How does a small protein hold on to a surface where greasy side chains lie among polar and charged ones? It has to cover the nonpolar patches without leaving buried polar groups short of partners. The surface here belongs to a surface-adhesin protein E-like domain-containing protein from Saezia sanguinis. None of these binders has been made or tested, and every structure and binding effect is a prediction.

The target sequence is: MSLMRRTHHAMLALAVISGFSASSMASANEALWTLIPGTETAPIFIDQSSIQPSQQNLAWRTATLLAQPFDNETPPRPVPNASATMEITVDCTLRAIRTDAMHQFNQAYAKGEVVKSMTMENNDFQNAQTAQGDVFIVNTVCK

The starting binder, a 70-residue minibinder, is: MKFKKLELKVSKEFVLDYIALAMIFFMHGINQTVEVKEDYFLLKLEVDEKDEEKIKIAKEIIEDYKKMKQ

Backbone model:
């Protein structure tokens, strides 16, 4: 419900980055969430610790993105019972992104249990060399 | 049995916008399919016609996105 009022504008995510992120990453034991620039109104993070080579192709790497809803308080706080991940593949030669799967969790920051999943069926690679956030994802995954 | 159908076009210049919208609709339990066109993603949404709150949510997300892109 709380995401509803301001889906793109429930996004004063700065508290997550400045104070909370380090503690959550330590609690999650290897997640290293970095906010993707330009997503302040709908916070999307990349887990830098999730980045791995793909077995399918030497130019490909996989990574996990996180959507973490925040409430409308001052300062905004992460909604404690909801988060979702998107598994992506990046073609580092073409600099393109493919979406593979989503998972919804019953706790913040991809903790707890997966309560639903979806495989992305129309998942061709899409060029990611123009927008700031797209370029950031490719640079981060392919560095 | 009867669904309200909504659509949203997302330019292929903004892959992350498509990703974020897909995740947001997913977390709200809004059924979605995507058609990948030459220049845009077409997000097709279906909501039970009787679920007035989800319809309102889906419409608000669509309108907020369109406003952001003006």
């Amino acid at each position: 419900m709380s995401l509803m009022r301001r889906t793109h504008h429930a996004m004063l995510a700065l508290a997550v980055i400045s104070g909370f992120s380090a503690s959550s990453m330590a609690s999650a034991n290897e997640a290293l969430w970095t906010l993707i620039p330009g997503t302040e109104t709908a916070p999307i993070f990349i887990d830098q610790s999730s980045i791995q080579p793909s077995q399918q192709n030497l130019a490909w790497r996989t990574a996990t993105l996180l959507a973490q809803p925040f409430d409308n308080e001052t300062p905004p706080r992460p909604v404690p019972n909801a988060s979702a991940t998107m598994e992506i593949t990046v073609d580092c030669t073409l600099r393109a992104i493919r979406t593979d799967a989503m998972h919804q969790f019953n706790q913040a920051y991809a903790k707890g249990e997966v309560v639903k999943s979806m495989t992305m069926e129309n998942n061709d690679f899409q060029n990611a060399q123009t927008a700031q956030g797209d370029v950031f994802i490719v640079n981060t995954v392919c560095k | 049995m009867k669904f309200k159908k909504l659509e949203l076009k997302v330019s292929k210049e903004f892959v992350l916008d498509y990703i974020a919208l897909a995740m947001i609709f997913f977390m709200h339990g809004i059924n979605q399919t995507v058609e990948v066109k030459e220049d845009y993603f077409l997000l097709k949404l279906e909501v039970d016609e009787k679920d007035e709150e989800k319809i309102k949510i889906a419409k608000e997300i669509i309108e907020d996105y369109k406003k952001m892109k003006q």

Its first helix lies across the target's strands. Each candidate makes its replacements in the current lead, initially this starting design, and is compared with it.

Do E13Q, M23N and F26A hurt the binder's binding? Yes, predicted binding falls sharply, and no reliable pose emerges. Binder E13, in a loop, only grazes the target. In the first helix, M23 covers target A67, A84 and M86, and F26 lies against target M102, Q104 and K116. A polar asparagine and a tiny alanine probably leave these surfaces poorly covered, though their effects cannot be separated.

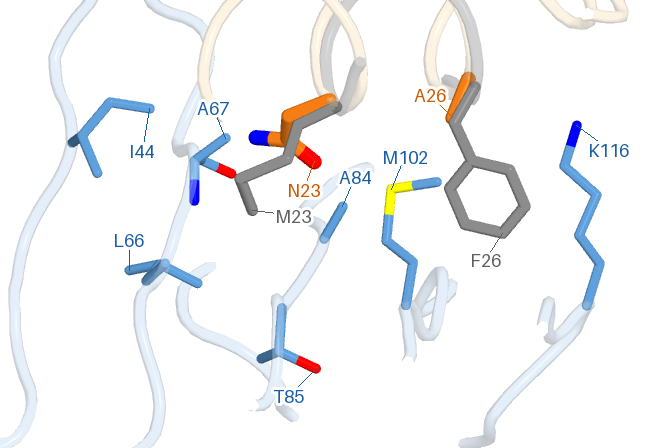
M23N and F26A on the earlier pose near target A67, A84, M102 and K116, with old side chains gray, new ones orange and target residues blue. Dashes in these pictures mark polar contacts in a single prediction; the text follows the consensus of the predictions, so the two can differ.

Suppose L21M, F26Y and I61T were present. Would this become a poorer binder? Yes, a far poorer one in the prediction, with no dependable placement. Binder L21 and I61 have no steady contact with the target, so suspicion falls on F26Y, whose added hydroxyl may not fit. Threonine at 61 could also unsettle the binder's second helix.

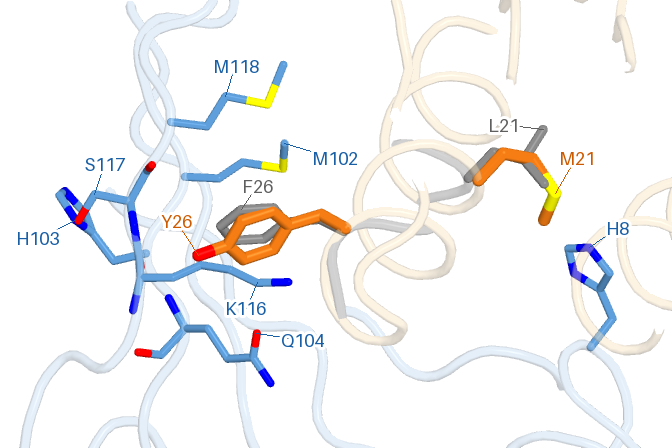
F26Y and L21M on the earlier pose, with target M102, Q104, K116 and M118.

What would you expect from L16H, H28M and V36D? Expect stronger binding, according to the prediction. In the first helix, H16 gives up leucine's contacts with target I36 and I137, but keeps the backbone hydrogen bond to target D134 and adds another, as suits a polar ring beside a carboxylate. Binder D36, on a strand, hydrogen-bonds to target Q126, although it sits near the like charge of target D124. Binder M28 makes no steady contact. The new bonds may explain the gain, and all three replacements pass into the current lead.

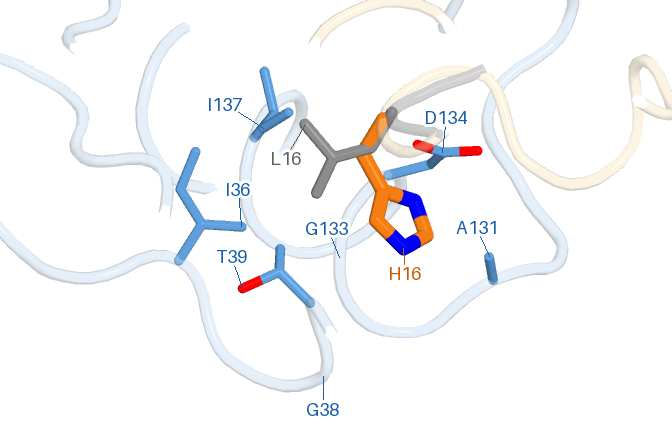
L16H among target I36, T39, G133, D134 and I137.

Are M27L and I61L harmful or helpful to the complex? Neither; the computed effect is roughly neutral. Binder L27 keeps methionine's contacts with target A67, P69, S83 and A84 and adds Q104, while binder L61 reaches target L3. Binder L21 and M68 lose touch with target T41. One nonpolar side chain seems to stand in for another, and the lead is unchanged.

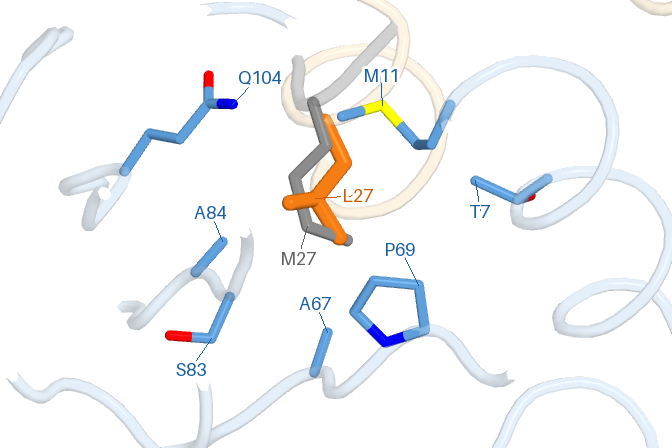
M27L beside target A67, P69, S83, A84 and Q104.

Can you say whether F14V and M27P raise binding? They don't; they lower predicted binding greatly and leave the pose uncertain. Binder F14 rests on target A131 from a loop, while M27 sits in the first helix. Proline lacks a backbone NH and tends to disrupt helices, which makes it the likelier cause.

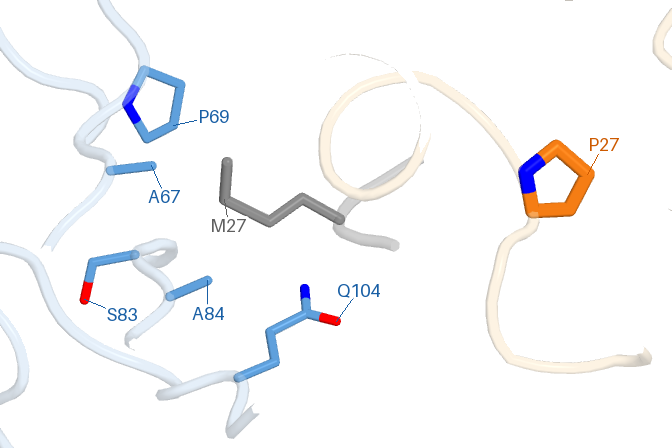
M27P on the earlier pose, near target A67, P69 and A84.

Do H16L, M23L and F26L hurt binding? Yes, predicted binding weakens, and the pose shifts. Binder L16 regains target I36 and I137 but loses the extra hydrogen bond to D134. Binder L23 keeps most of methionine's contacts. Binder L26 no longer reaches target S117 or M118, and its backbone bond to K116 is gone. The losses at 16 and 26 could both contribute.

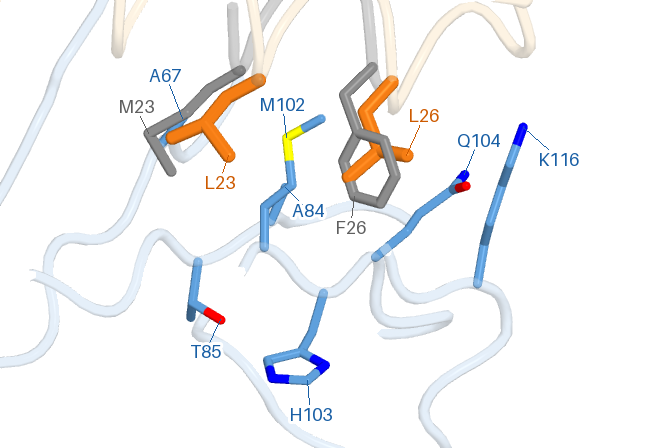
M23L and F26L with target A67, A84, M102, Q104 and K116.

Suppose K12Y and V34Q were present. Would the binder be poorer for it? No, it is modelled as about as good as before. In its loop, binder Y12 lies against target Q126 as lysine did and adds a hydrogen bond. On a strand, binder Q34 trades valine's faint touch on target N122 for a bond to N123. Binder contacts with target A131 and G133 lapse, perhaps offsetting this, and neither replacement is kept.

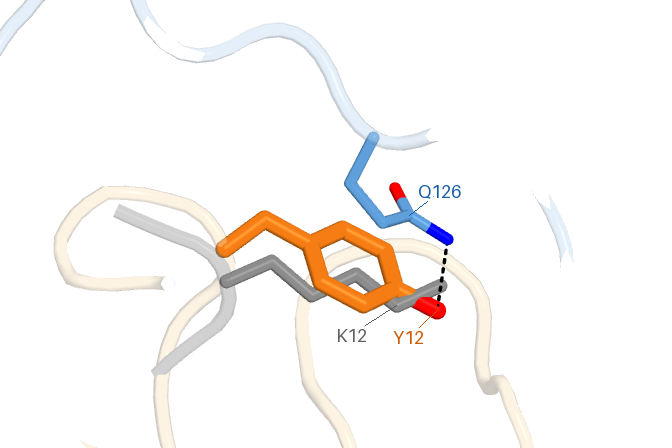
K12Y next to target Q126.

What would you expect if H16N and Y18H were applied? Expect much weaker predicted binding, with no convincing pose. Asparagine can donate hydrogen bonds, but may not match the reach of binder H16 toward target D134. Histidine at 18, also in the first helix, offers target M120 a smaller, more polar ring than tyrosine does. Either could be responsible.

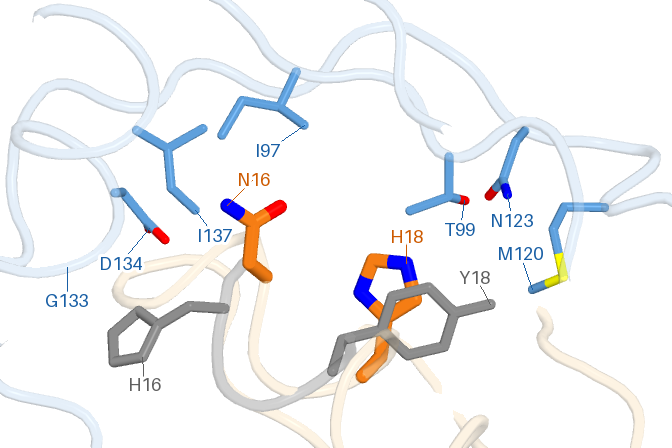
H16N and Y18H on the earlier pose, with target M120, G133 and D134.

Is the combination of E13K, F14D and M23L harmful or helpful? Neither, as modelled, so the lead stands. Binder residue 13 skims the target with either charge, and D14 only brushes target A131, where phenylalanine sat more closely. Binder L23 loses target L66 but still covers A67, A84, T85, M86 and M102. The loop appears tolerant, which strengthens the earlier case against proline at 27.

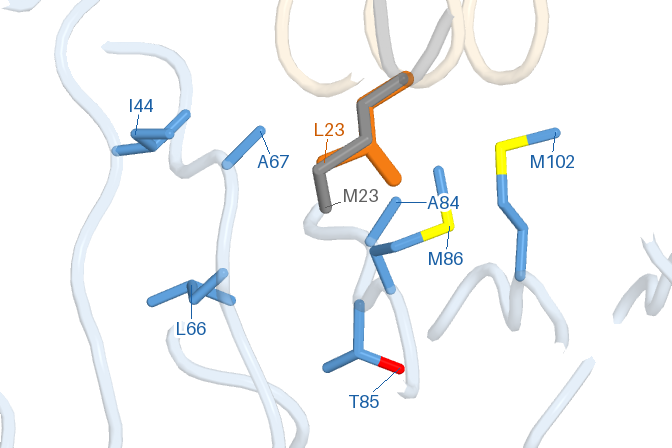
M23L among target L66, A67, A84, M86 and M102.

Do K12Q, I19L and I57V raise binding? They don't; computed binding drops steeply, and the binder finds no reliable position. Binder K12 touches target Q126, and I57, in the second helix, touches target M4. Binder I19 fits against L65, M86 and T99 on the target's strands. Leucine branches differently and may fit badly there, though the shorter valine at 57 could matter too.

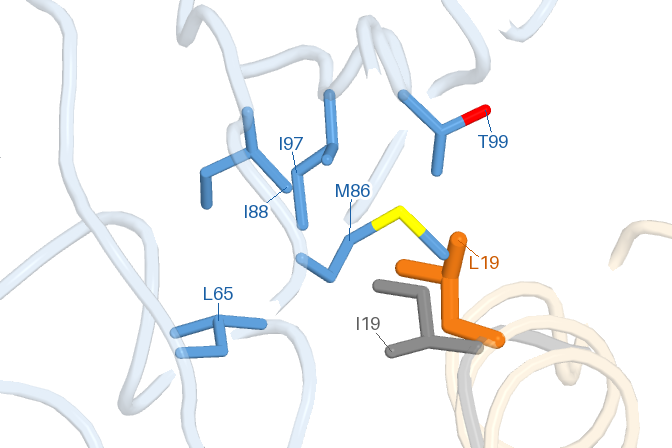
I19L on the earlier pose, with target L65, M86 and T99.

Do Y18F and E53L hurt binding? No, predicted binding is essentially unchanged. Binder F18 keeps tyrosine's contact with target M120 and adds T99, so the hydroxyl seems dispensable. In the binder's second helix, E53 scarcely meets target S2, and leucine makes no lasting contact. Neither replacement is carried forward.

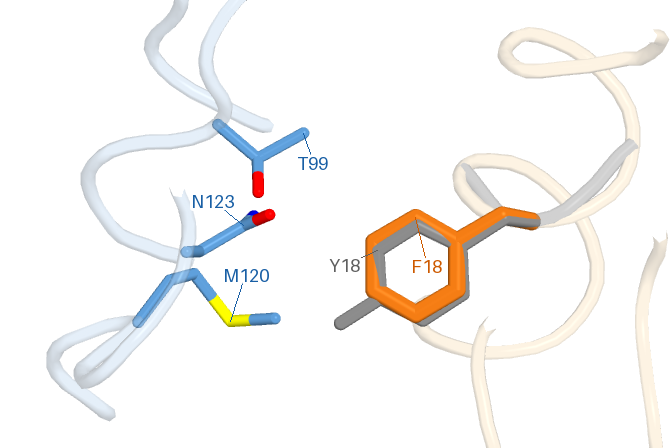
Y18F beside target T99 and M120.

Suppose L21Q and F26S were present. Would this be a poorer binder? Yes, far poorer by prediction, without a trustworthy pose. Binder L21 lies against target T41, a contact that has lapsed before at no clear cost. The likelier problem is serine at 26, too small and polar to cover target M102, K116 and M118 as the ring does.

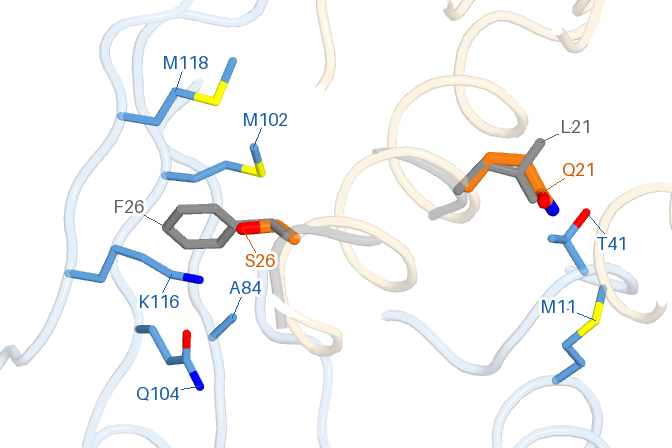
F26S and L21Q on the earlier pose, with target T41, M102, K116 and M118.

What would you expect from D17R, Y18F and K54H? Expect roughly unchanged binding in the model. In the binder's first helix, arginine at 17 gives up aspartate's hydrogen bond to target T41, while F18 again touches target T99 and M120. Binder residue 54 makes no steady contact either way. The lost bond seems expendable or compensated, and the lead stays.

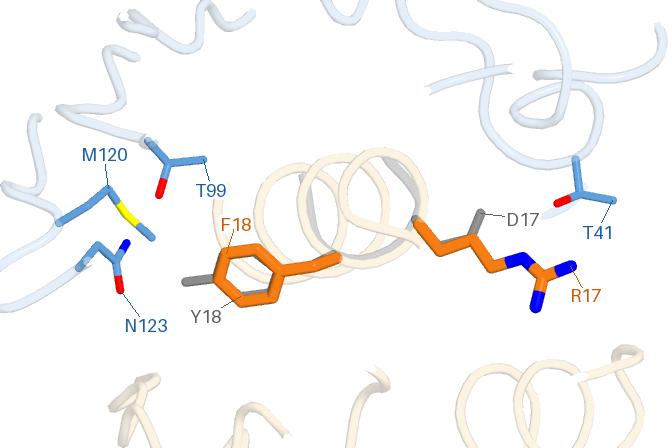
Y18F and D17R with target T41, T99 and M120.

Are A22I and M23L harmful or helpful? Helpful, the prediction says, and both join the current lead. In the first helix, I22 presents more nonpolar surface to target M102 than alanine can, and L23 keeps all of methionine's partners except target L66. Binder I24 now meets target L3, M4 and T7, while H16 loses its extra bond to target D134. An earlier candidate containing M23L was neutral, so I22 or the pairing may supply the gain.

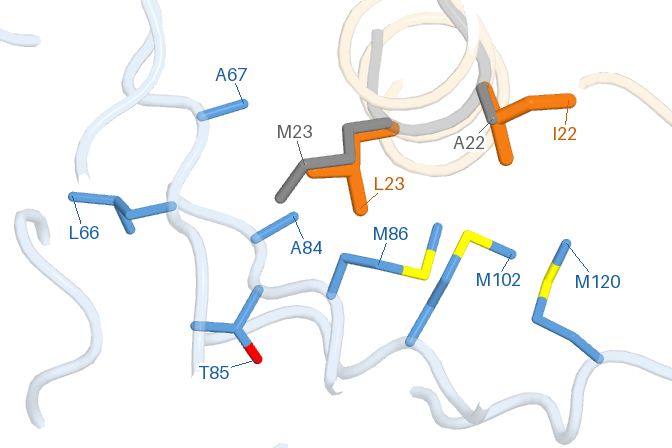
M23L and A22I with target A67, A84, M86 and M102.

Can you say whether Y18E and F26L raise binding? They don't; predicted binding is far lower, and no pose is dependable. Binder Y18 now only grazes target T99 and M120, but glutamate would bring a charge beside that methionine. Leucine at 26 covered less of the target than phenylalanine when tried before. Both may contribute.

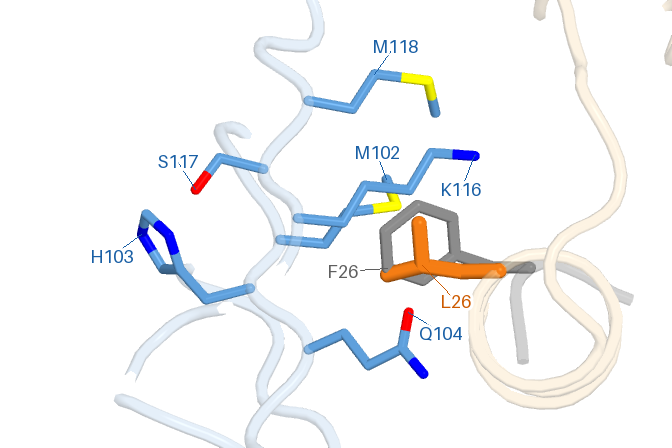
F26L on the earlier pose, with target M102, K116, S117 and M118.

Do V15I and F41V hurt binding? No, computed binding hardly moves. At the start of the first helix, I15 keeps valine's contact with target I97 and its backbone bond to D134, and also reaches Q126 and A128. On a binder strand, V41 loses phenylalanine's contact with target Q126, and several binder contacts with target L3 and H9 lapse. Gains and losses may cancel, and neither replacement is kept.

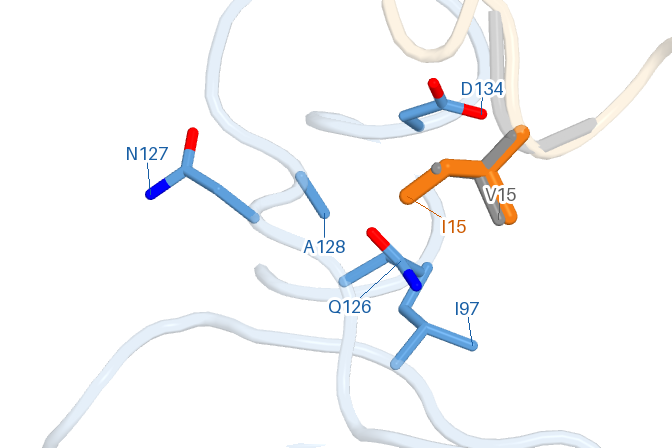
V15I among target I97, Q126, A128 and D134.

The best design overall carries L16H, A22I, M23L, H28M and V36D. It has a confidently modelled interface and is predicted to bind far better than the starting binder.

Its sequence is: MKFKKLELKVSKEFVHDYIALILIFFMMGINQTVEDKEDYFLLKLEVDEKDEEKIKIAKEIIEDYKKMKQ

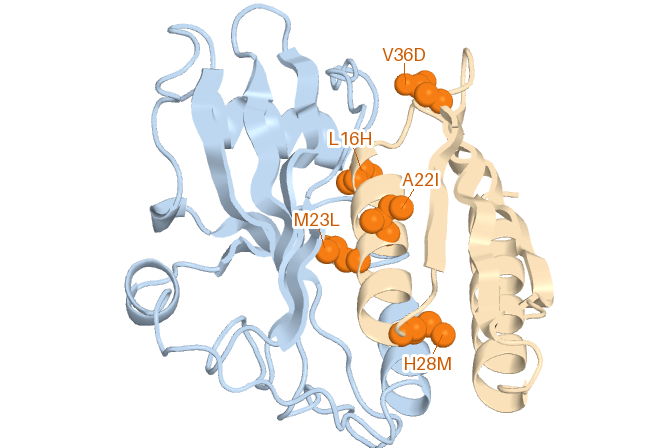
The final complex, with the target pale blue, the binder pale orange and side chains that differ from the start as orange spheres.

What, then, does this target want? The predictions favor a helix that lays nonpolar side chains across its strands, though every position was changed in company with others. On the binder, that means isoleucine at 19 against target L65 and M86, isoleucine at 22 against M102, leucine or methionine at 23 and 27 near A67 and A84, and phenylalanine at 26 along M102, Q104 and K116 to M118. Every candidate that replaces that phenylalanine fares worse.

Binder residues 15 and 16 hold target D134 through their backbone. Valine or isoleucine suits 15, and the best design has histidine at 16, although its extra hydrogen bond does not persist. Tyrosine or phenylalanine serves at 18. The binder's second helix adds salt bridges from E60 and D64 to target R6, whose worth is untested.

The predictions argue against proline at 27, small polar residues at 23 or 26, and histidine or glutamate at 18, and they suggest caution over asparagine at 16 or leucine at 19. They leave more freedom in the binder's loop at 12 to 14, and they show that added contacts do not by themselves mean stronger predicted binding.